# Designing a minibinder against dimethylarginine dimethylaminohydrolase 1

Target, dimethylarginine dimethylaminohydrolase 1: MATLGHPAAFGRATHAVVRALPESLCQHALRRTKGDEVDFARAERQHQLYVGVLGSKLGLQVVMLPADESLPDCVFVEDVAVVCEETALITRPGAPSRRKEVGMIKEALEKLQLSIVEMKDENATLDGGDVLFTGREFFVGLSKRTNQRGAEILADTFKDYAVSTVPVGDVLHLKSFCSMAGPNLIAIGSSESAQKALKVNTKLGTFEMQEAMPATWFF

Starting binder: MKRQFILARPTFYGTDLEEKILEIELNILIIQQSSSEKDFLEAADEFERLRKEVFGKDFKIAKFYQ

Predicted complex (target, then binder):
């Protein structure tokens, strides 16, 4: 029963790369919600819970990188690299203020002996939050942070995988409304606005998806 | 052995809503990555509770490969 309902075989992680939370996050980070106050003590507690699940609960080898107070968003490591098949693509983040984050991530991934490809094209932008890898193919959100040239460079980096682009509209990233939920399973926001965004602009939200499985198998 | 990497992508920290969203994301990670049946079942139960609290019926799972 456990093996039948347990996603142990789906792309199980062995390593996690995290970065410490800078105090500047609370005062200078790029925020999506106007008016919300960010409490550093609360944010630090939340970050410690996140890291604890990765290391202590899941037993992953955690690589912790130091905070940089000049880079308020540096804790969001996903945005600055995409790793697949022992190759790391170091992105060129859409926000110019985040582009200095890539140096430390590149160094860390080099020390882990991953093959490094850097996105250096001045016309390319890509945030890793726009990149969904299903285990078989990539979907790349075209957003304010990720453009067509960034998607093309990702495709050239990971030539063994199909890459499809998905217009994302006004939301920040593709993974703001969808995420992998297990082998061949995707969690999708079901609100009318989320479905309209997927349906109008994406192969991901259209007729090619399977019917949802029973709720007892999904999140 | 094949290495696979999670590059940290926590939700923005520091608010009540973001704390609940973080809890949902952490339970998804445990469901996806845990080798313990106990941890899996606990995370599935907690995910279902949090999902209903935060999103109600605004959440759908779809299978997209055979």
């Amino acid at each position: 029963m456990a093996t039948l309902g347990h996603p142990a075989a789906f792309g199980r992680a062995t390593h996690a790369v995290v970065r410490a939370l800078p105090e500047s996050l609370c005062q200078h980070a790029l925020r999506r919600t106007k008016g919300d106050e960010v409490d550093f003590a609360r944010a630090e507690r939340q970050h410690q819970l996140y890291v604890g699940v990765l290391g202590s609960k899941l037993g992953l080898q955690v690589v912790m990188l130091p905070a940089d107070e000049s880079l308020p968003d540096c804790v969001f490591v996903e945005d600055v690299a995409v790793v697949c098949e022992e190759t790391a693509l170091i992105t060129r983040p859409g926000a110019p203020s985040r582009r200095k984050e890539v140096g430390m991530i590149k160094e860390a991934l080099e020390k882990l002996q991953l093959s490094i490809v850097e996105m250096k094209d001045e016309n390319a932008t890509l945030d890793g939050g726009d990149v969904l890898f299903t285990g078989r193919e990539f979907f790349v959100g075209l957003s304010k942070r990720t453009n067509q040239r960034g998607a093309e460079i990702l495709a050239d980096t990971f030539k063994d995988y199909a890459v499809s682009t998905v217009p994302v509209g006004d939301v920040l990233h593709l993974k703001s409304f969808c995420s992998m939920a297990g082998p061949n399973l995707i969690a999708i926001g079901s609100s009318e606005s989320a479905q309209k965004a997927l349906k109008v602009n994406t192969k991901l939200g259209t007729f090619e998806m399977q019917e949802a499985m029973p709720a007892t198998w999904f999140f | 052995m094949k290495r696979q990497f999670i590059l940290a992508r926590p939700t923005f920290y520091g608010t009540d809503l973001e704390e609940k969203i973080l809890e949902i994301e952490l339970n998804i990670l445990i469901i996806q990555q845990s080798s313990s049946e106990k941890d899996f079942l606990e995370a599935a139960d907690e995910f279902e509770r949090l999902r209903k609290e935060v999103f109600g019926k605004d959440f759908k799972i779809a299978k997209f490969y055979q």

All structures and binding outcomes here were predicted from modeled interfaces, not measured.

## The C-terminal tail and the helices

The first design made F64Y in the binder's tail, where phenylalanine lay against target T134, M180 and N184 through I186. It was predicted to be harmless but no help, and was not kept. Tyrosine gained a hydrogen bond to target E137 while binder Y65 lost its own, suggesting an even trade.

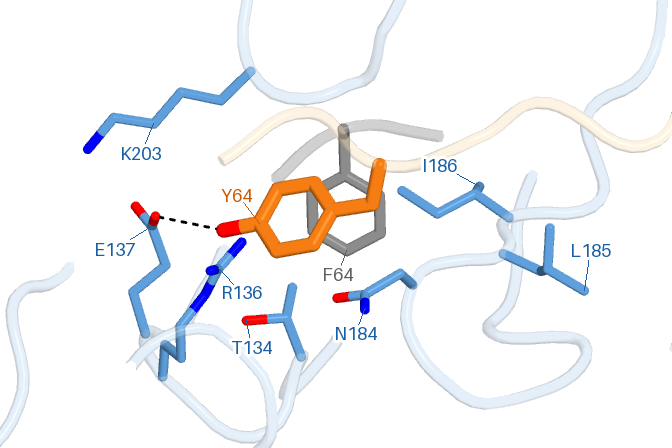
F64Y near target T134, R136 and E137, with the old side chain gray, the new one orange and target residues blue. These views use one predicted model apiece and draw its polar contacts as dashes; only those that persist from model to model count as bonds in the text.

Next came Q32M and F40R. Binder Q32 had hydrogen-bonded to the backbone of target M180, and F40 had touched target G5 and P7. Predicted affinity was higher, making this the best design so far. Methionine settled against target F10 and G182, while arginine sat near the like-charged target R12. New hydrophobic packing may explain the gain, but neither substitution was tested alone.

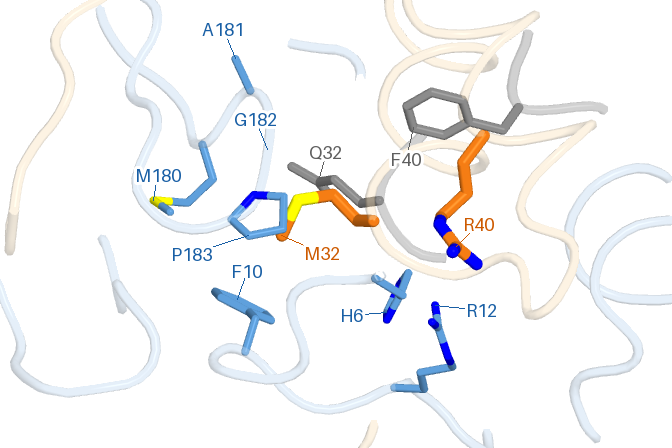
Q32M and F40R near target F10, R12 and G182.

F64Y was retried on that background, where the ring also touched target F207. Predicted affinity was essentially unchanged, so phenylalanine stayed. Tyrosine hydrogen-bonded to target T134 and E137, but binder Y65 lost its hold on T134, apparently another exchange between neighbors.

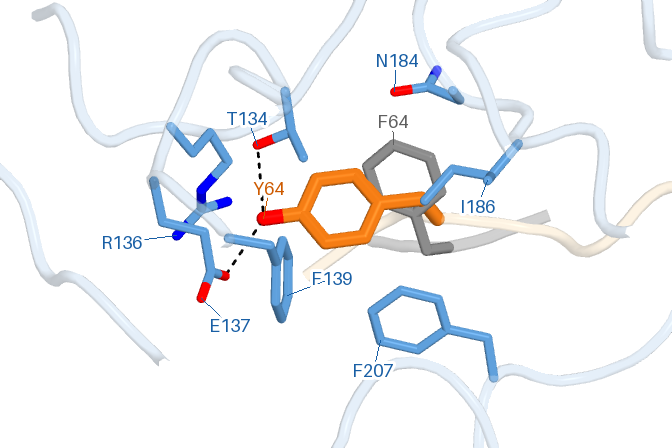
F64Y near target T134, E137 and F207.

K60N replaced a tail lysine that touched target M209 and paired backbones with target I188. It was predicted to diminish binding and was dropped. Asparagine paired with target E211 instead, and its shorter side chain probably could not supply lysine's packing.

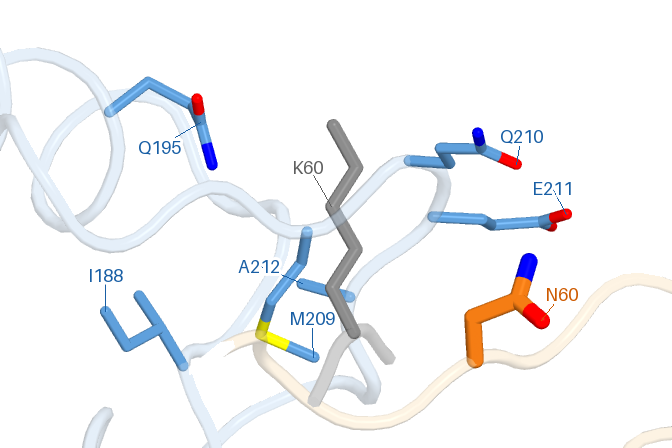
K60N near target I188, M209 and E211.

## The N-terminal strand and its flanking loops

F5Y, A8F and A44F were tried together. Binder F5 lay among target H15, V83, L112 and L114, A8 made backbone hydrogen bonds to target V17, V77 and E78, and A44 had no lasting contact. The design was predicted to destabilize the complex severely and was discarded. F8 touched target Y50 but lost those bonds, Y5 left target V83, and F44 only grazed the target. A bulky ring at position 8 plausibly held the backbones apart, though the other substitutions may have contributed.

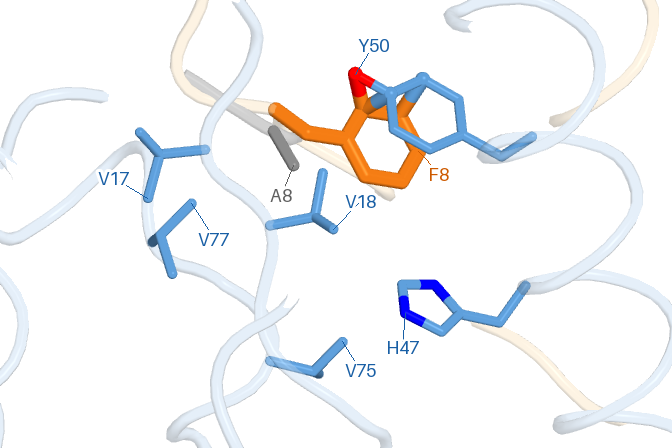
A8F near target V17, Y50 and V77.

Another design combined R3Y, R9K and I21Q. The binder arginines formed salt bridges, R3 with target E86 and R9 with target E78, while I21 had no stable partner. Predicted affinity was lower, and none was kept. Y3 still touched target H15 and K9 touched target E78, but both bridges disappeared, a likely cost. Keeping the positive charge at position 9 did not preserve its bridge.

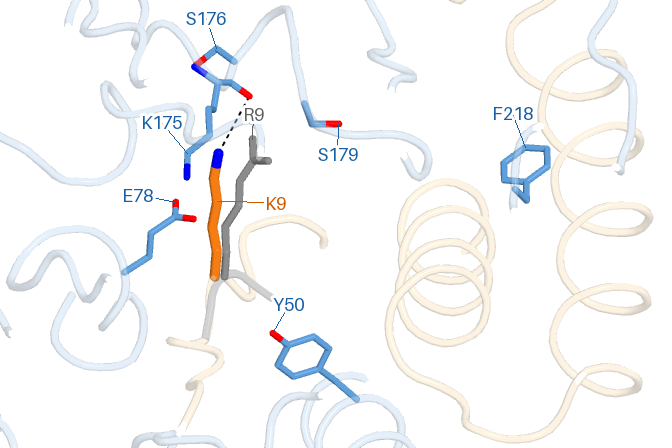
R9K near target Y50, E78 and K175.

R3V, L7P and F59G changed the arginine bridging to target E86, a leucine nestled among target V17, V77, A81 and V83, and a phenylalanine resting on target A187. The set was predicted to be very harmful and was rejected. The binder shifted, the E86 bridge vanished, P7 touched only target Y50, and G59 lost contact. Proline lacks a backbone NH and fits strands poorly, so it may have disrupted the pairing.

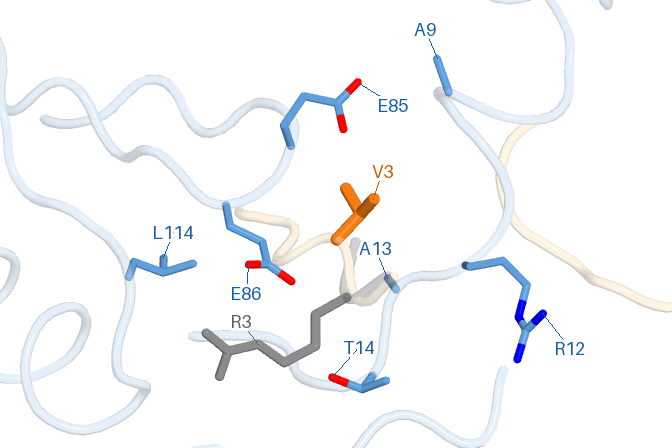
R3V near target T14, E85 and E86.

L7A shortened the same leucine, alongside F12L and D39N. Binder F12 had touched target L25, and D39 had formed a salt bridge with target K57. Predicted affinity was much lower, so all three were reverted. A7 reached only target V77, L12 merely brushed target Q46, and N39 lost the bridge. Reduced hydrophobic burial and lost charge pairing could both have mattered.

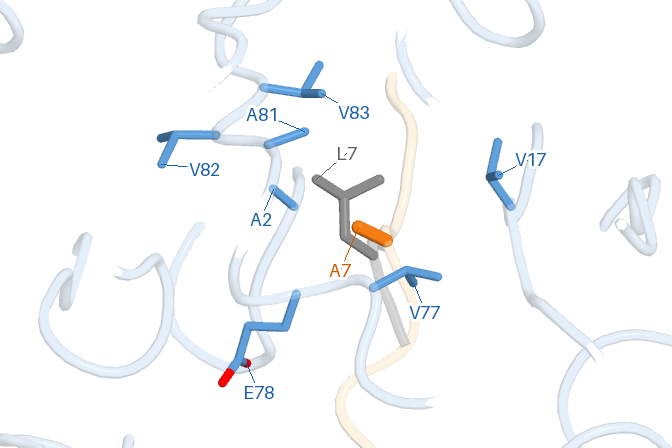
L7A near target V17, V77 and V83.

## Helix ends and the tail

I31L accompanied K60N and F64Y. Binder I31 had skimmed target A181 and G182, while K60 and F64 held the tail along target I188 and N184. The combination was predicted to diminish binding sharply and was abandoned. The binder repositioned, leaving L31 and N60 without stable partners and Y64 only grazing target R32 and F76. Loss of the tail's anchoring was a plausible cause.

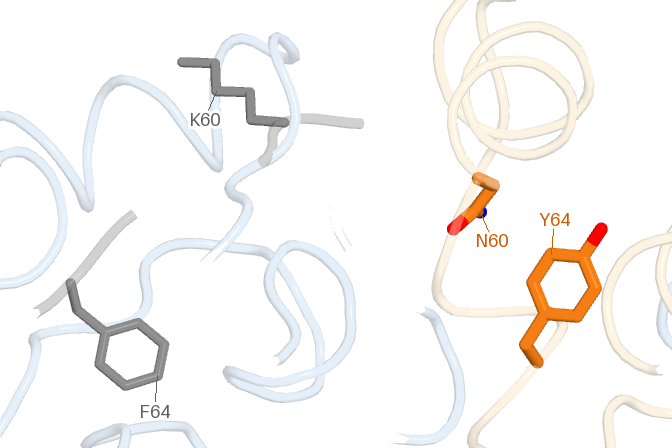
F64Y and K60N, with the old binder overlaid on the new pose.

S34Q and K60H replaced a serine whose backbone hydrogen-bonded to target R12 and the lysine beside target I188 and M209. They were predicted to be harmful and were not retained. Histidine preserved lysine's contacts and added a hydrogen bond to target S190, but binder positions 33 and 34 lost their bonds to target R12. Those losses may have outweighed the gain.

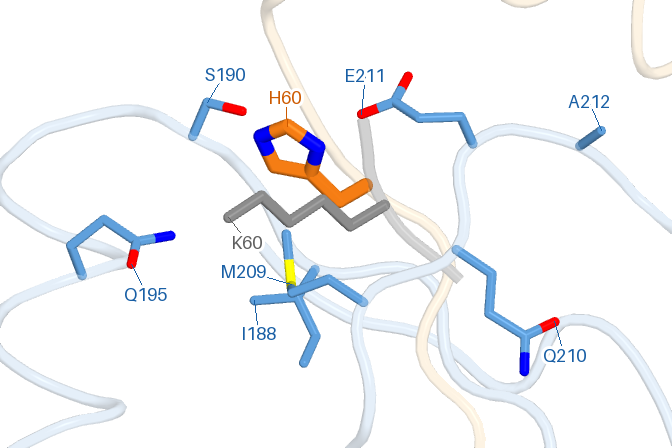
K60H near target I188, S190 and M209.

E46D and R51Y changed two second-helix residues without lasting target contacts, while F64Y again altered the ring lying along target N184 through I186. This design was predicted to boost binding and became the best design so far. The binder shifted: Y64 touched only target L185, Y51 brushed target A212, and D46 stayed free. Binder E19, L29 and I30 gained packing against target Q46, L58 and V53, respectively. A better-seated first helix may have helped, but no single substitution could be credited.

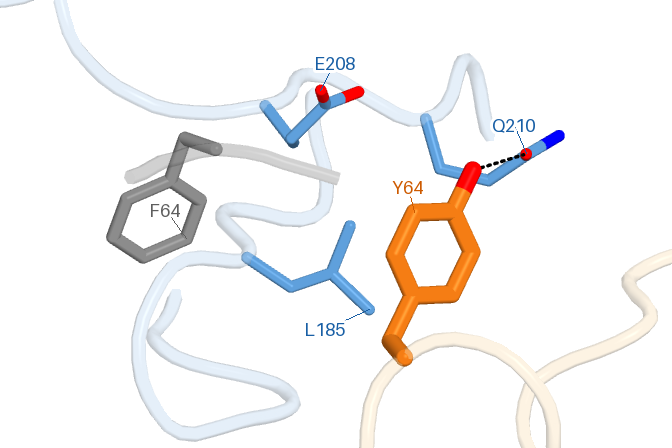
F64Y near target L185, E208 and Q210, with the old binder overlaid on the new pose.

## The loop after the strand and the first helix

A8G removed a methyl group that touched target V18 and Y50. It was predicted to stabilize the complex and was carried into the best design so far. Glycine kept the backbone bonds to target V17, V77 and E78, and binder F12 gained contact with target L25. Together with the design containing A8F, this suggested that close backbone approach mattered more here than side-chain packing.

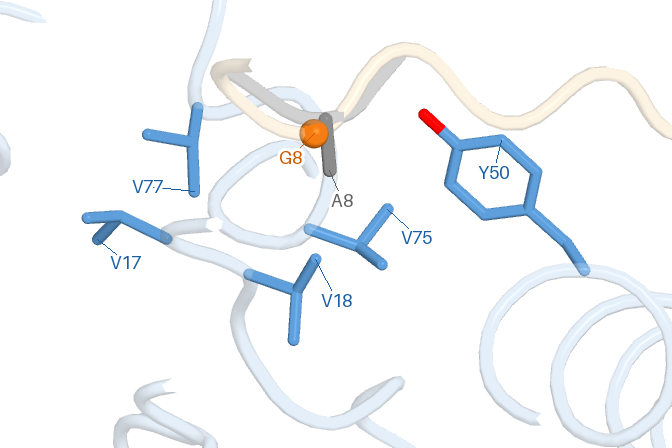
A8G near target V17, V18, Y50 and V77.

L17R, I31L and A62K followed. Binder L17 had no stable partner, and I31 and A62 only skimmed target L4. Predicted affinity was far lower, and the design was set aside. None of the new residues engaged the target, and the binder moved, separating its M32 from target F10 and its I28 from target A181. The original contacts did not explain that movement.

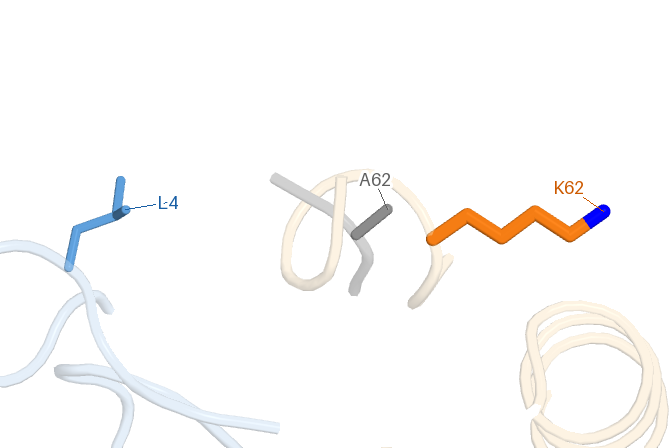
A62K near target L4.

L29M and K57S changed a leucine touching target Y50 and L58 and a binder lysine with no lasting contact. The pair was predicted to be strongly harmful and was dropped. Methionine added target L54 to its neighbors, and serine stayed unengaged. Binder F12 lost target L25 and binder E19 lost its hydrogen bond to target Q46, but these changes hardly explained so large a decline.

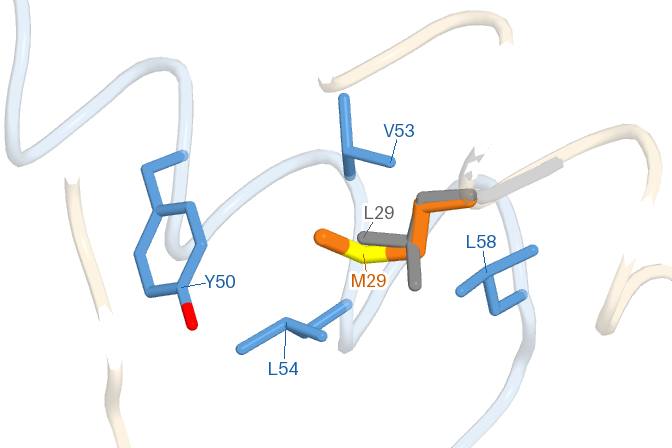
L29M near target Y50, L54 and L58.

Y13E replaced a loop tyrosine whose backbone hydrogen-bonded to target Q46. It was predicted to be harmless, without enough benefit to be adopted. Glutamate made the same bond, suggesting that the ring mattered little in this pose.

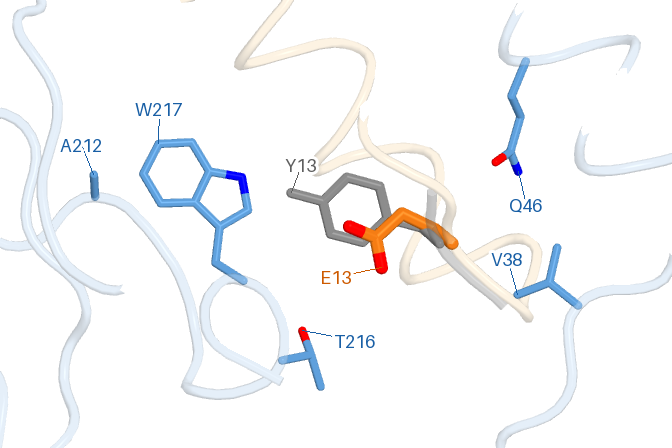
Y13E near target V38, Q46 and W217.

T15R, Q33N and F59S came together. Binder T15 grazed target R42, Q33 touched target L58 and bonded to the target A13 backbone, and F59 lay against target L185 and F207. They were predicted to destabilize the complex greatly and were discarded. Arginine gained a salt bridge with target D36 and asparagine kept glutamine's contacts, but serine only brushed target E211. Lost aromatic packing was a likely contributor.

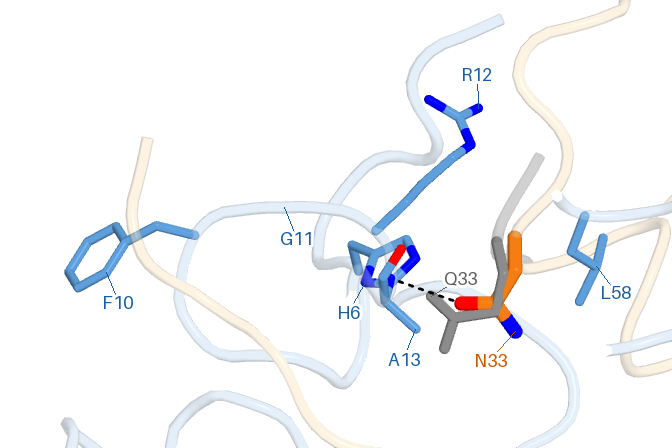
Q33N near target R12, A13 and L58.

## The strand's hydrophobic face

F5W and L7F enlarged two binder residues that both touched target V83, while I24V trimmed one that skimmed target M209. Predicted affinity was lower, so they were not kept. Tryptophan added contacts with target V17 and L112, and phenylalanine reached target L109 but left E78. Valine made no stable contact. The larger rings may have crowded the site, although the contacts did not establish this.

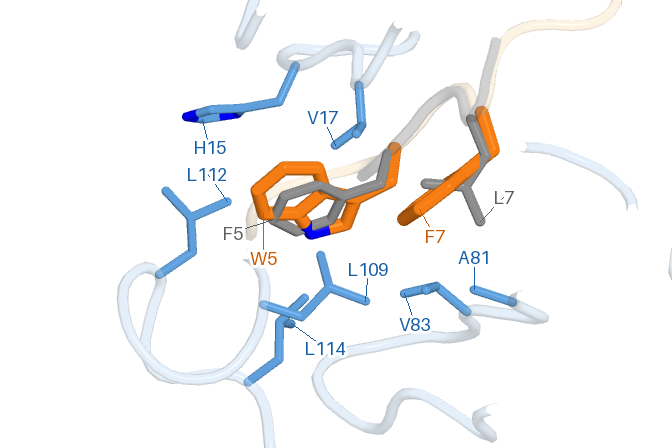
L7F and F5W near target V17, V83, L109 and L112.

## The whole interface

The overall best design carried A8G, Q32M, F40R, E46D, R51Y and F64Y. Its predicted affinity was far higher than the starting binder's, and its interface was modeled with confidence.

Final binder: MKRQFILGRPTFYGTDLEEKILEIELNILIIMQSSSEKDRLEAADDFERLYKEVFGKDFKIAKYYQ

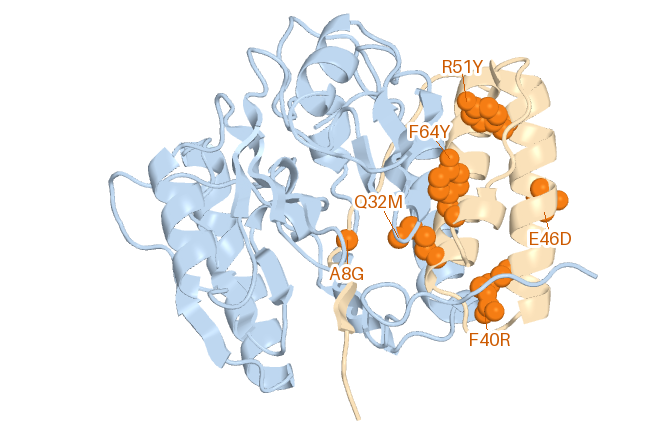
The final complex, with the target pale blue, the binder pale orange and substituted side chains as orange spheres.

The predictions favored a binder strand paired with target T14 through V17, with hydrophobic F5 and L7 against the patch around target V83 and glycine at position 8. They also favored keeping binder R3, R9 and D39 opposite target E86, E78 and K57, respectively, although that evidence came from combined substitutions.

In the preferred model, binder P10 and F12 covered target V75 and F76, and acidic D16 and E19 faced target R42. The binder's aliphatic L26, L29 and I30 lined the target helix bearing Y50 and V53. Nonpolar binder M32 met target F10, and aromatic F59 met target L185 and F207. Binder position 13 tolerated glutamate, and position 64 accepted phenylalanine or tyrosine.

The predictions disfavored asparagine at binder position 60, along with combinations that put bulk at 8, replaced L7, removed the ring at 59 or broke the arginine salt bridges. Even conservative changes appeared in designs with much lower predicted affinity, and an added contact was no guarantee of a predicted gain.